# Swapping side chains in an antibody Fv against a bacterial DUF3489 protein

A lysine stood out at this site on a bacterial DUF3489 domain-containing protein. Set on a helix among alanines and leucines, it offered the antibody both a charged tip and a hydrocarbon stem.

Target sequence: MASEKIEVENVNHPGKTNRVDAAKYRAARAAMLKLLPKKAPGMTQHEMMVAMRDALPESLFPGTTTSWWMKTVQLDLEAKGLVVREATKPLRWRKK

Starting Fv: VH: QVQLQESGPGLVKPSQTLSLTCSFSGFSPKKYYFLLGWIRQPSGKGLEWLAYILNLDEDDYNPSLKSRLTISKDTSKNQVSLKITSVTAADTAVYFCARWNLQNADYWGQGTLVTVSS VL: DIQMTQSTSSLSASVGDRVTITCRASQRDDFFVAWYQQKPGKAVKLLIYYTILLKSGVPSRFSGSGSGTDYTLTISSLQQEDFATYFCQQDLLDYETFGQGTKLEIK

The two are predicted to dock like this:
Amino acid sequence: MASEKIEVENVNHPGKTNRVDAAKYRAARAAMLKLLPKKAPGMTQHEMMVAMRDALPESLFPGTTTSWWMKTVQLDLEAKGLVVREATKPLRWRKK
Amino acid sequence: QVQLQESGPGLVKPSQTLSLTCSFSGFSPKKYYFLLGWIRQPSGKGLEWLAYILNLDEDDYNPSLKSRLTISKDTSKNQVSLKITSVTAADTAVYFCARWNLQNADYWGQGTLVTVSS
Amino acid sequence: DIQMTQSTSSLSASVGDRVTITCRASQRDDFFVAWYQQKPGKAVKLLIYYTILLKSGVPSRFSGSGSGTDYTLTISSLQQEDFATYFCQQDLLDYETFGQGTKLEIK
């Protein structure tokens, strides 16, 4: 049975979408939305990647880099206005 | 090994503040990630999530109870605390401390009974 | 708010039986279901997370399934130690909601 796909956006490429595995996307999305703080300035990509590696199940993300799904979800949620980047050095992200 | 131990007063009078402490060991709070919290169970009933403390001292609360709840942490003592104000008989329950792996409470304490009675 | 309902509060079964416990969400959304085992005097254990995944150390006789609004925990061959109360849980976004529990008792 073919796995379900969903379309995701990328804040850096408005108007373009990609199709990705829905189960993996939903799992990574739920983890990111739970992880990110509402208070500024938020978390760096490194902090997010470490936390999501700890939280995401190996069996759903076997041999696959968590960083790719983290970035995919982050860019989509940012495009949809659910995640905001803060202009810190390094950059940080939080929930809106 | 992850271990969580609840400590509470046993008996609290109505209208007072209930204070609970969870002592934890077997893991270190992550610099930017810490998820420990509270679930309660009235006798013979289901589980009700109360609160957990999140990354960077953010906290999250059950919306139906939020006005009465305060969660805090003391990392120097490896403790997380919960306060519930203005208690009534409806707050009588076993109170559990738990750790979340973001999504799910993957380690639980054994629980401590708190009875609210005059 | 999404409510999780376990319509069966108590279920009787014998060692060796195949047991299915059900959980229904009040509406469909992008959540996952977890299943927990509670025994008196013991710490609650996480069994299943992400609807279908076994937590490390959980016997393979436990399995989870479901989608949309209907979710199940299955024990393929009931053992003596499996007599307990089972809770489902959804973890949508900013809050946690548990089912009422299903007590699995000796027939």
């Amino acid at each position: 049975m073919a796995s379900e796909k969903i379309e995701v956006e990328n804040v850096n490429h408005p108007g373009k979408t990609n199709r990705v595995d829905a189960a993996k996307y939903r799992a990574a999305r739920a983890a990111m939305l739970k992880l990110l703080p509402k208070k500024a300035p938020g978390m760096t990509q490194h902090e997010m990647m470490v936390a999501m590696r700890d939280a995401l199940p190996e069996s759903l993300f076997p041999g696959t880099t968590t960083s790719w799904w983290m970035k995919t979800v982050q860019l989509d949620l940012e495009a949809k206005g659910l995640v905001v980047r803060e202009a810190t050095k390094p950059l940080r992200w939080r929930k809106k | 090994q992850v271990q969580l131990q609840e400590s509470g007063p046993g008996l609290v009078k109505p209208s007072q503040t209930l204070s609970l402490t969870c002592s934890f060991s077997g893991f270190s709070p992550k610099k930017y990630y810490f998820l420990l919290g509270w679930i309660r169970q009235p006798s013979g009933k289901g589980l009700e999530w109360l609160a957990y403390i999140l990354n960077l001292d953010e906290d999250d609360y059950n919306p139906s109870l939020k006005s009465r709840l305060t969660i805090s942490k003391d990392t120097s003592k490896n403790q997380v605390s919960l306060k519930i104000t203005s208690v009534t008989a409806a707050d009588t329950a076993v109170y559990f401390c738990a750790r979340w792996n973001l999504q799910n409470a993957d380690y639980w304490g054994q629980g401590t009974l708190v009875t609210v009675s005059s | 708010d999404i409510q999780m309902t376990q319509s069966t509060s108590s279920l009787s079964a014998s060692v060796g039986d195949r047991v299915t416990i059900t959980c229904r969400a009040s509406q469909r959304d992008d959540f996952f279901v977890a299943w927990y085992q509670q025994k008196p005097g013991k710490a609650v254990k996480l069994l299943i997370y992400y609807t279908i995944l076994l937590k490390s150390g959980v016997p393979s006789r436990f399995s989870g399934s479901g989608s949309g609004t209907d979710y199940t925990l299955t024990i393929s061959s009931l053992q003596q130690e499996d007599f307990a109360t089972y809770f489902c849980q959804q973890d949508l976004l900013d809050y946690e909601t548990f089912g009422q529990g299903t007590k699995l008792e000796i027939k």

All structures and binding effects here were computed, and none was measured. Numbering runs sequentially along each chain. Antibody residues are labelled VH or VL, and unlabelled residues belong to the target. Each design was compared with the reference, meaning the best design so far, initially the starting Fv.

## Isoleucine in place of VH Asn55

This CDR-H2 asparagine had no stable contact with the target. Predicted affinity decreased with the swap. Isoleucine found no partner either, and VH Tyr33 lost its packing against Leu35, so the cost may have been indirect.

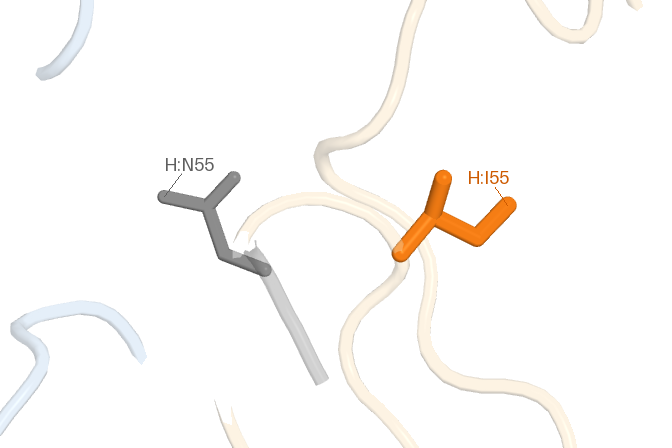
Isoleucine (orange) in place of VH Asn55 (gray), with the old binder overlaid on the new pose and no target residue (blue elsewhere) near enough to draw. Only one of the repeated predictions is pictured each time, with dashes for its possible hydrogen bonds; the description keeps to bonds found in a majority of the models.

## Aspartate in place of VL Leu93

The leucine, in CDR-L3, rested against Leu33. The swap was predicted to be tolerated, and the reference stayed. Aspartate only grazed Lys34, which lost its packing with VH Tyr52. The added charge apparently found no useful pairing.

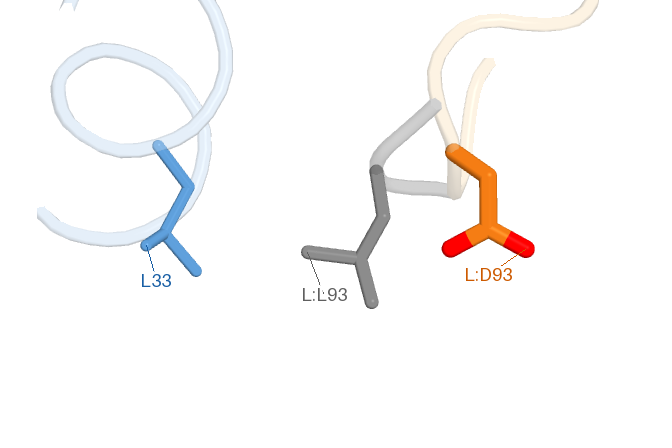
Aspartate in place of VL Leu93, with target Leu33.

## Leucine in place of VH Gln103

In CDR-H3, the glutamine lay against Ala30 and hydrogen-bonded to the Ala31 backbone. Predicted affinity increased, making this design the reference. Leucine contacted Ala30 and Lys34, probably a better match for an alanine methyl and a lysine stem. Nearby, VL Phe32 reached Ala30, VL Tyr50 bonded to the Ala27 backbone, and VL Asp30 traded packing against Arg26 for a salt bridge with Arg29.

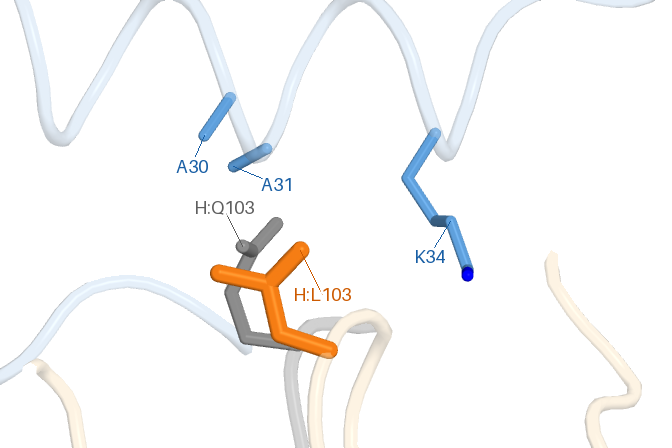
Leucine in place of VH Gln103, with target Ala30, Ala31 and Lys34.

## Glutamate in place of VL Tyr50

Besides that backbone bond, this CDR-L2 tyrosine touched Ala27 and Pro57. The swap was computed to be strongly unfavorable. No reliable binding pose emerged, so the reason was uncertain, though a carboxylate plausibly suited this nonpolar patch poorly.

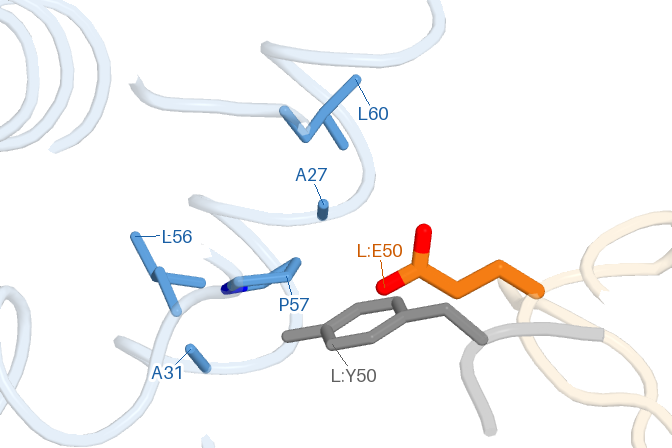
Glutamate in place of VL Tyr50, with target Ala27, Ala31, Leu56, Pro57 and Leu60.

## Serine in place of VL Phe32

The CDR-L1 phenylalanine covered Arg26, Ala27 and Ala30. Predicted affinity hardly moved, and the swap was not kept. Serine made no lasting contact, but gains elsewhere may have compensated, including VH Tyr32 against Val50 and a bond from the VH Leu102 backbone to Lys34.

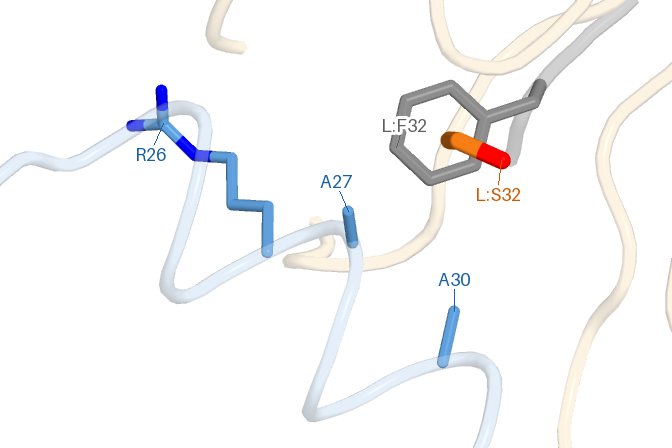
Serine in place of VL Phe32, with target Arg26, Ala27 and Ala30.

## Aspartate in place of VH Tyr32

This CDR-H1 tyrosine leaned on Met43 and Glu47, hydrogen-bonding to the latter. The swap was predicted to be damaging. Aspartate gave up those contacts and sat near Asp54, suggesting charge repulsion on top of lost packing.

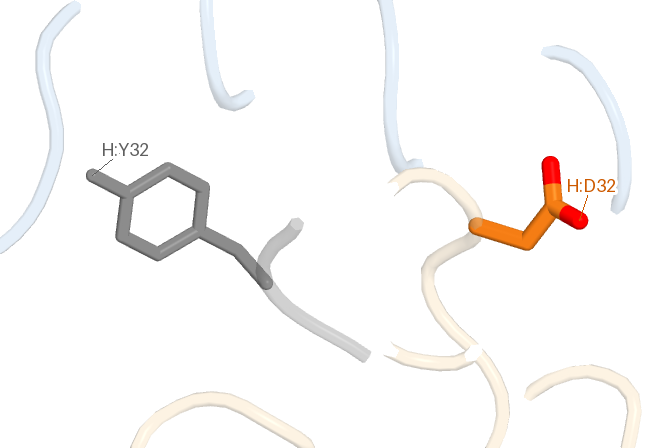
Aspartate in place of VH Tyr32, with the old binder overlaid on the new pose and no target residue near enough to draw.

## Proline in place of VH Tyr32 and valine in place of VH Leu102

The tyrosine contacted Met43 and Glu47, while the CDR-H3 leucine sat against Ala31, Leu35 and Ala55. Together, the swaps decreased predicted affinity. Proline merely brushed Leu35 and Ala51, whereas valine packed against Ala31, Lys34 and Ala55. Losing the tyrosine seemed the likelier cause, though this design could not separate the two.

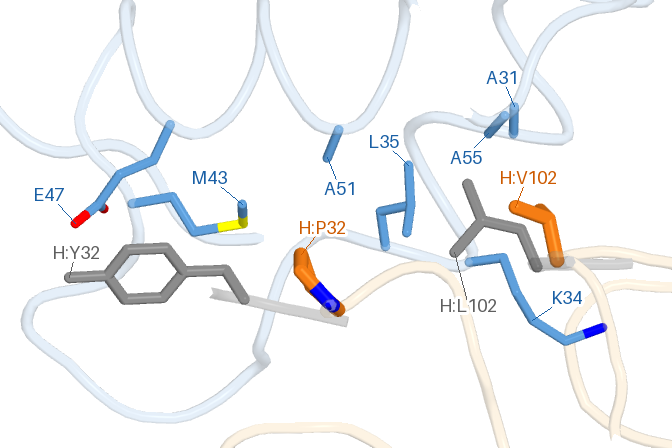
Proline in place of VH Tyr32 and valine in place of VH Leu102, with target residues including Lys34, Met43, Glu47 and Ala55.

## Arginine in place of VH Tyr33 and tyrosine in place of VH Leu56

VH Tyr33, in CDR-H1, touched Leu35, Ala51 and Asp54, with a hydrogen bond to the last. VH Leu56, in CDR-H2, had no regular partner. The pair was computed to be favorable and joined the reference.

Arginine lay along Asp54 and Ala55 and bonded to the Asp54 backbone, while the new tyrosine covered Pro37 and Met43. VH Leu35 and VH Leu102 also closed against Lys34. Either a positive charge near an acid or a ring on nonpolar loop residues could have helped.

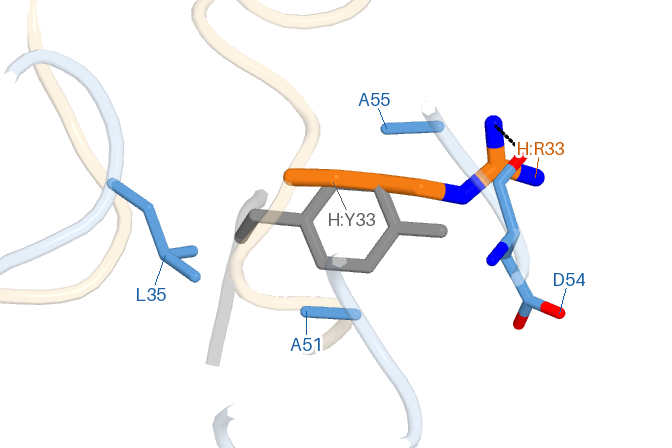
Arginine in place of VH Tyr33, with target Leu35, Ala51, Asp54 and Ala55.

## Tryptophan in place of VL Tyr49

This framework tyrosine rested on Pro57. Predicted affinity decreased. Tryptophan reached both Ala55 and Pro57, but its neighbors rearranged: VL Tyr50 moved its hydrogen bond from the Ala27 backbone to that of Ala55, VH Arg33 switched to a salt bridge with Asp54, and VH Leu102 left Lys34. The larger ring may have disturbed more than it added.

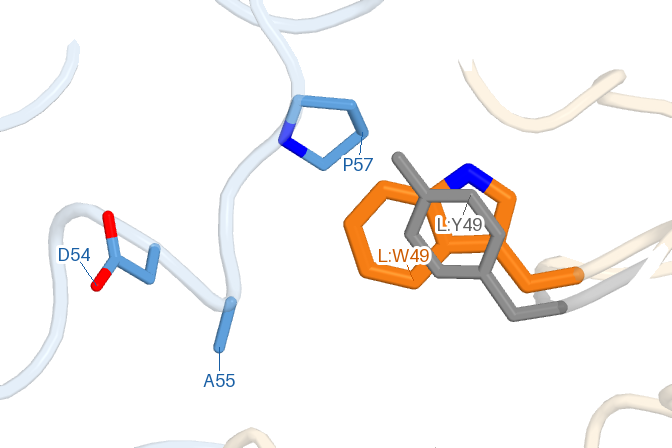
Tryptophan in place of VL Tyr49, with target Asp54, Ala55 and Pro57.

## Tryptophan in place of VH Tyr56 and arginine in place of VL Tyr50

The VH tyrosine covered Pro37 and Met43, and the VL tyrosine spanned Ala27 and Pro57. The combination was predicted to be severely damaging. Tryptophan retained both partners and bonded to the Leu35 backbone. Arginine kept only the Ala27 packing, and VH Tyr52 lost its hydrogen bond to Lys34. The earlier glutamate result cast suspicion on the VL swap, without settling the matter.

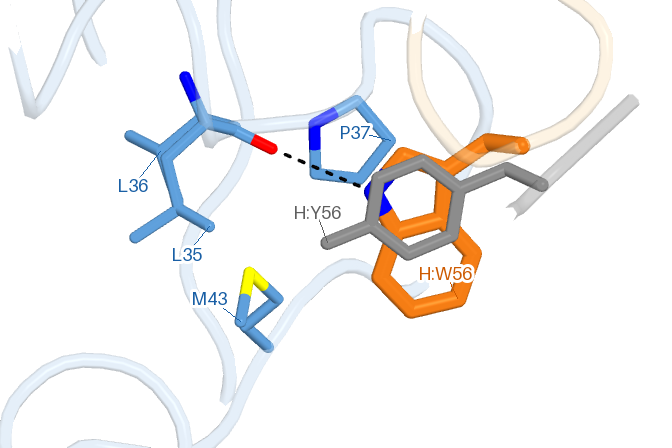
Tryptophan in place of VH Tyr56, with target Leu35, Leu36, Pro37 and Met43.

## Methionine in place of both VH Arg33 and VL Tyr50

The arginine contacted Asp54 and Ala55, the tyrosine Ala27 and Pro57, and each bonded to the target backbone. Predicted affinity decreased sharply. VH Met33 touched Ala51, and VL Met50 touched Ala27, Pro57 and Leu60. Both backbone bonds vanished, as did several contacts with Lys34, so nonpolar packing alone was apparently a poor substitute.

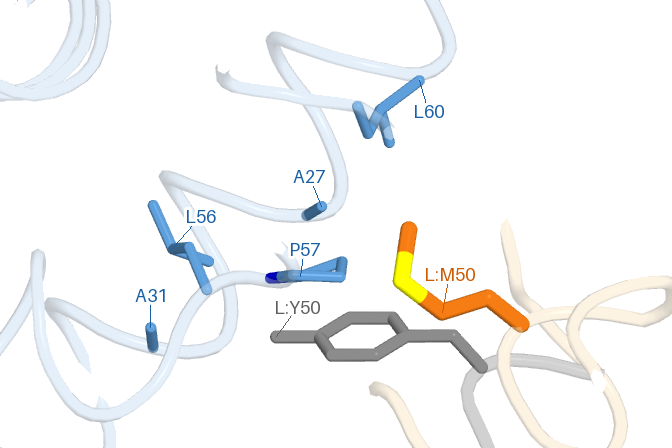
Methionine in place of VL Tyr50, with target Ala27, Ala31, Leu56, Pro57 and Leu60.

## Phenylalanine in place of VL Tyr49

The tyrosine's partner was Pro57. Removing its hydroxyl was computed to be about neutral, leaving the reference unchanged. Phenylalanine still met Pro57, suggesting that the ring sufficed, although VL Asp91 lost a salt bridge with Lys34.

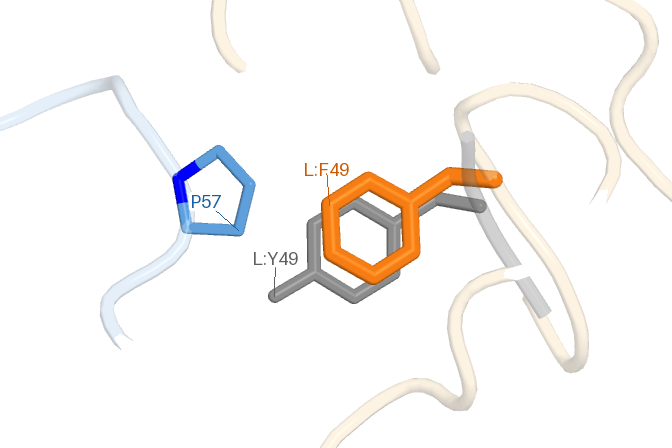
Phenylalanine in place of VL Tyr49, with target Pro57.

## Phenylalanine in place of VH Leu102

The leucine nestled among Ala31, Lys34, Leu35 and Ala55. This swap was computed to be highly unfavorable. Phenylalanine kept Leu35 and Ala55 but left Ala31 and Lys34 for Ala51. VH Arg33 lost its bond to the Asp54 backbone and VL Tyr49 came off Pro57, as though the ring had wedged the surfaces apart.

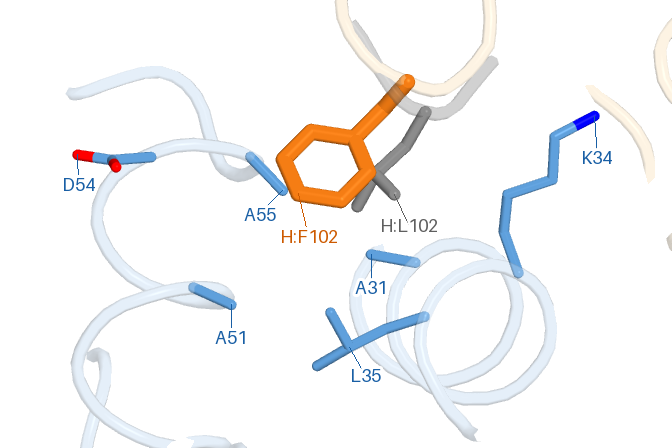
Phenylalanine in place of VH Leu102, with target Ala31, Lys34, Leu35, Ala51, Asp54 and Ala55.

## Methionine in place of VH Glu58 and phenylalanine in place of VL Tyr50

The CDR-H2 glutamate lay against Pro37 and Lys38 and bonded to the backbone of Lys38 and Lys39. The tyrosine spanned Ala27 and Pro57. Predicted affinity decreased greatly. Methionine held only Pro37, while phenylalanine contacted Ala27, Pro57 and Leu60. Each swap removed hydrogen bonding to the target backbone, and either loss could have mattered.

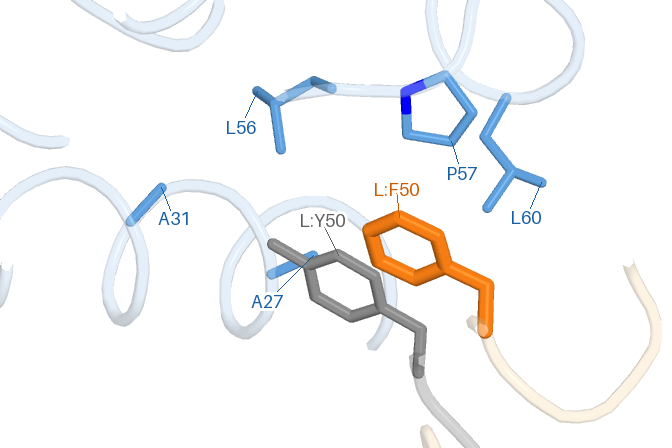
Phenylalanine in place of VL Tyr50, with target Ala27, Ala31, Leu56, Pro57 and Leu60.

## Isoleucine in place of VH Tyr52 and glutamine in place of VH Leu54

In CDR-H2, the tyrosine hydrogen-bonded to Lys34, which the leucine only skimmed. The pair was predicted to be tolerated but was not carried forward. Neither new residue held the target. However, VH Asp57 engaged Pro37 and the backbone of Lys38 and Lys39, perhaps offsetting the losses.

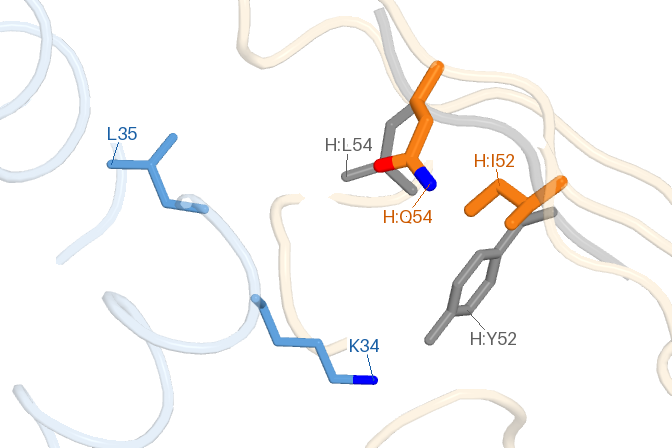
Isoleucine in place of VH Tyr52 and glutamine in place of VH Leu54, with target Lys34 and Leu35.

## Valine in place of VH Leu102

The leucine still contacted Ala31, Lys34, Leu35 and Ala55. The swap was predicted to be advantageous, and this design became the reference. Valine kept all but Leu35, VL Leu93 replaced VL Phe32 against Ala30, and VL Tyr50 lost its bond to Ala27. The contacts did not clearly explain the gain, though a smaller side chain may have seated more easily. In hindsight, proline was the likely liability in the earlier pairing, albeit on a different reference.

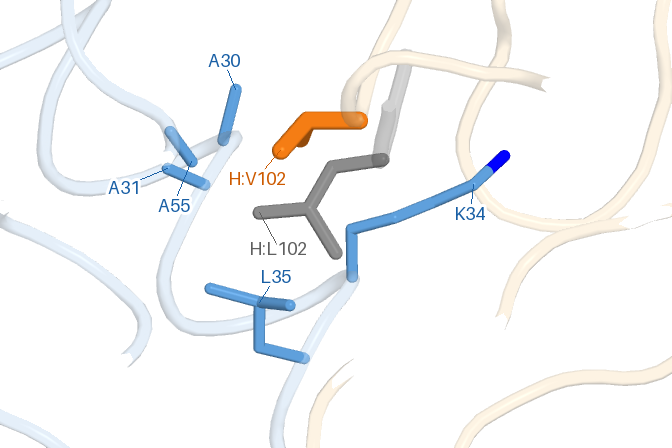
Valine in place of VH Leu102, with target Ala30, Ala31, Lys34, Leu35 and Ala55.

## Serine in place of VH Glu58

The glutamate gripped the loop from Pro37 to Lys39. The swap was computed to be unfavorable. Serine made no persistent contact, probably because it was too short to reach the loop's backbone.

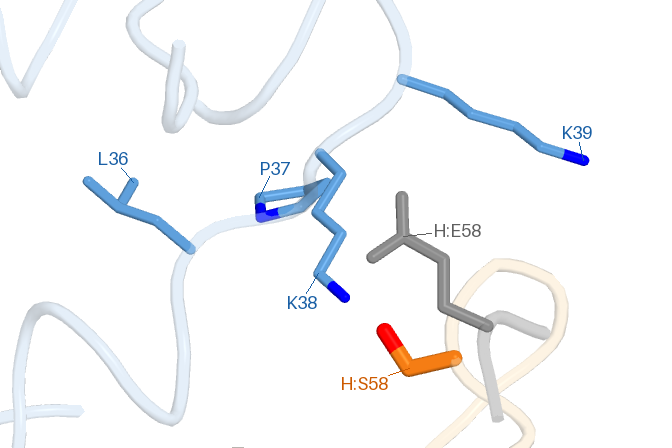
Serine in place of VH Glu58, with target Leu36, Pro37, Lys38 and Lys39.

## The resulting Fv and what the target favored

The best design carried VH Arg33, VH Tyr56, VH Val102 and VH Leu103, with VL unchanged. Its predicted binding was far better than at the start, and its interface was modelled with moderate confidence.

Final Fv: VH: QVQLQESGPGLVKPSQTLSLTCSFSGFSPKKYRFLLGWIRQPSGKGLEWLAYILNYDEDDYNPSLKSRLTISKDTSKNQVSLKITSVTAADTAVYFCARWNVLNADYWGQGTLVTVSS VL: DIQMTQSTSSLSASVGDRVTITCRASQRDDFFVAWYQQKPGKAVKLLIYYTILLKSGVPSRFSGSGSGTDYTLTISSLQQEDFATYFCQQDLLDYETFGQGTKLEIK

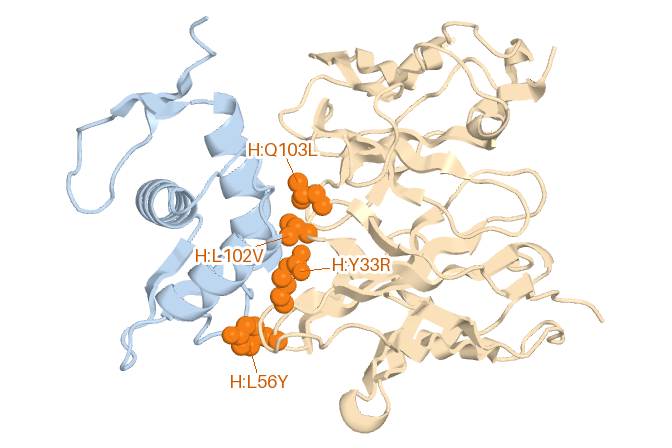
The final complex, with the target pale blue, the binder pale orange and the changed side chains as orange spheres.

The predictions favored compact aliphatic residues against the helix bearing Lys34: leucine at VH 103 and valine at VH 102. In the final model, VL Asp91 and VL Glu96 paired with that lysine's charge. Around this center, the predictions supported tyrosine at VH 32 beside Met43 and Glu47, and glutamate at VH 58 to reach the loop backbone. VH Arg33, finally salt-bridged to Asp54, and VH Tyr56, over Pro37 and Met43, were supported as a pair.

Near Pro57, the predictions favored tyrosine or phenylalanine at VL 49 and tyrosine at VL 50. Every design replacing VL Tyr50 fared far worse, although only glutamate was tested alone, and the tyrosine's backbone bond did not appear essential. VL 32, VL 93 and the VH 52 and VH 54 pair were more forgiving. The predictions argued against extra bulk at VH 102 or VL 49, an acid at VH 32 or VL 50, and a short side chain at VH 58.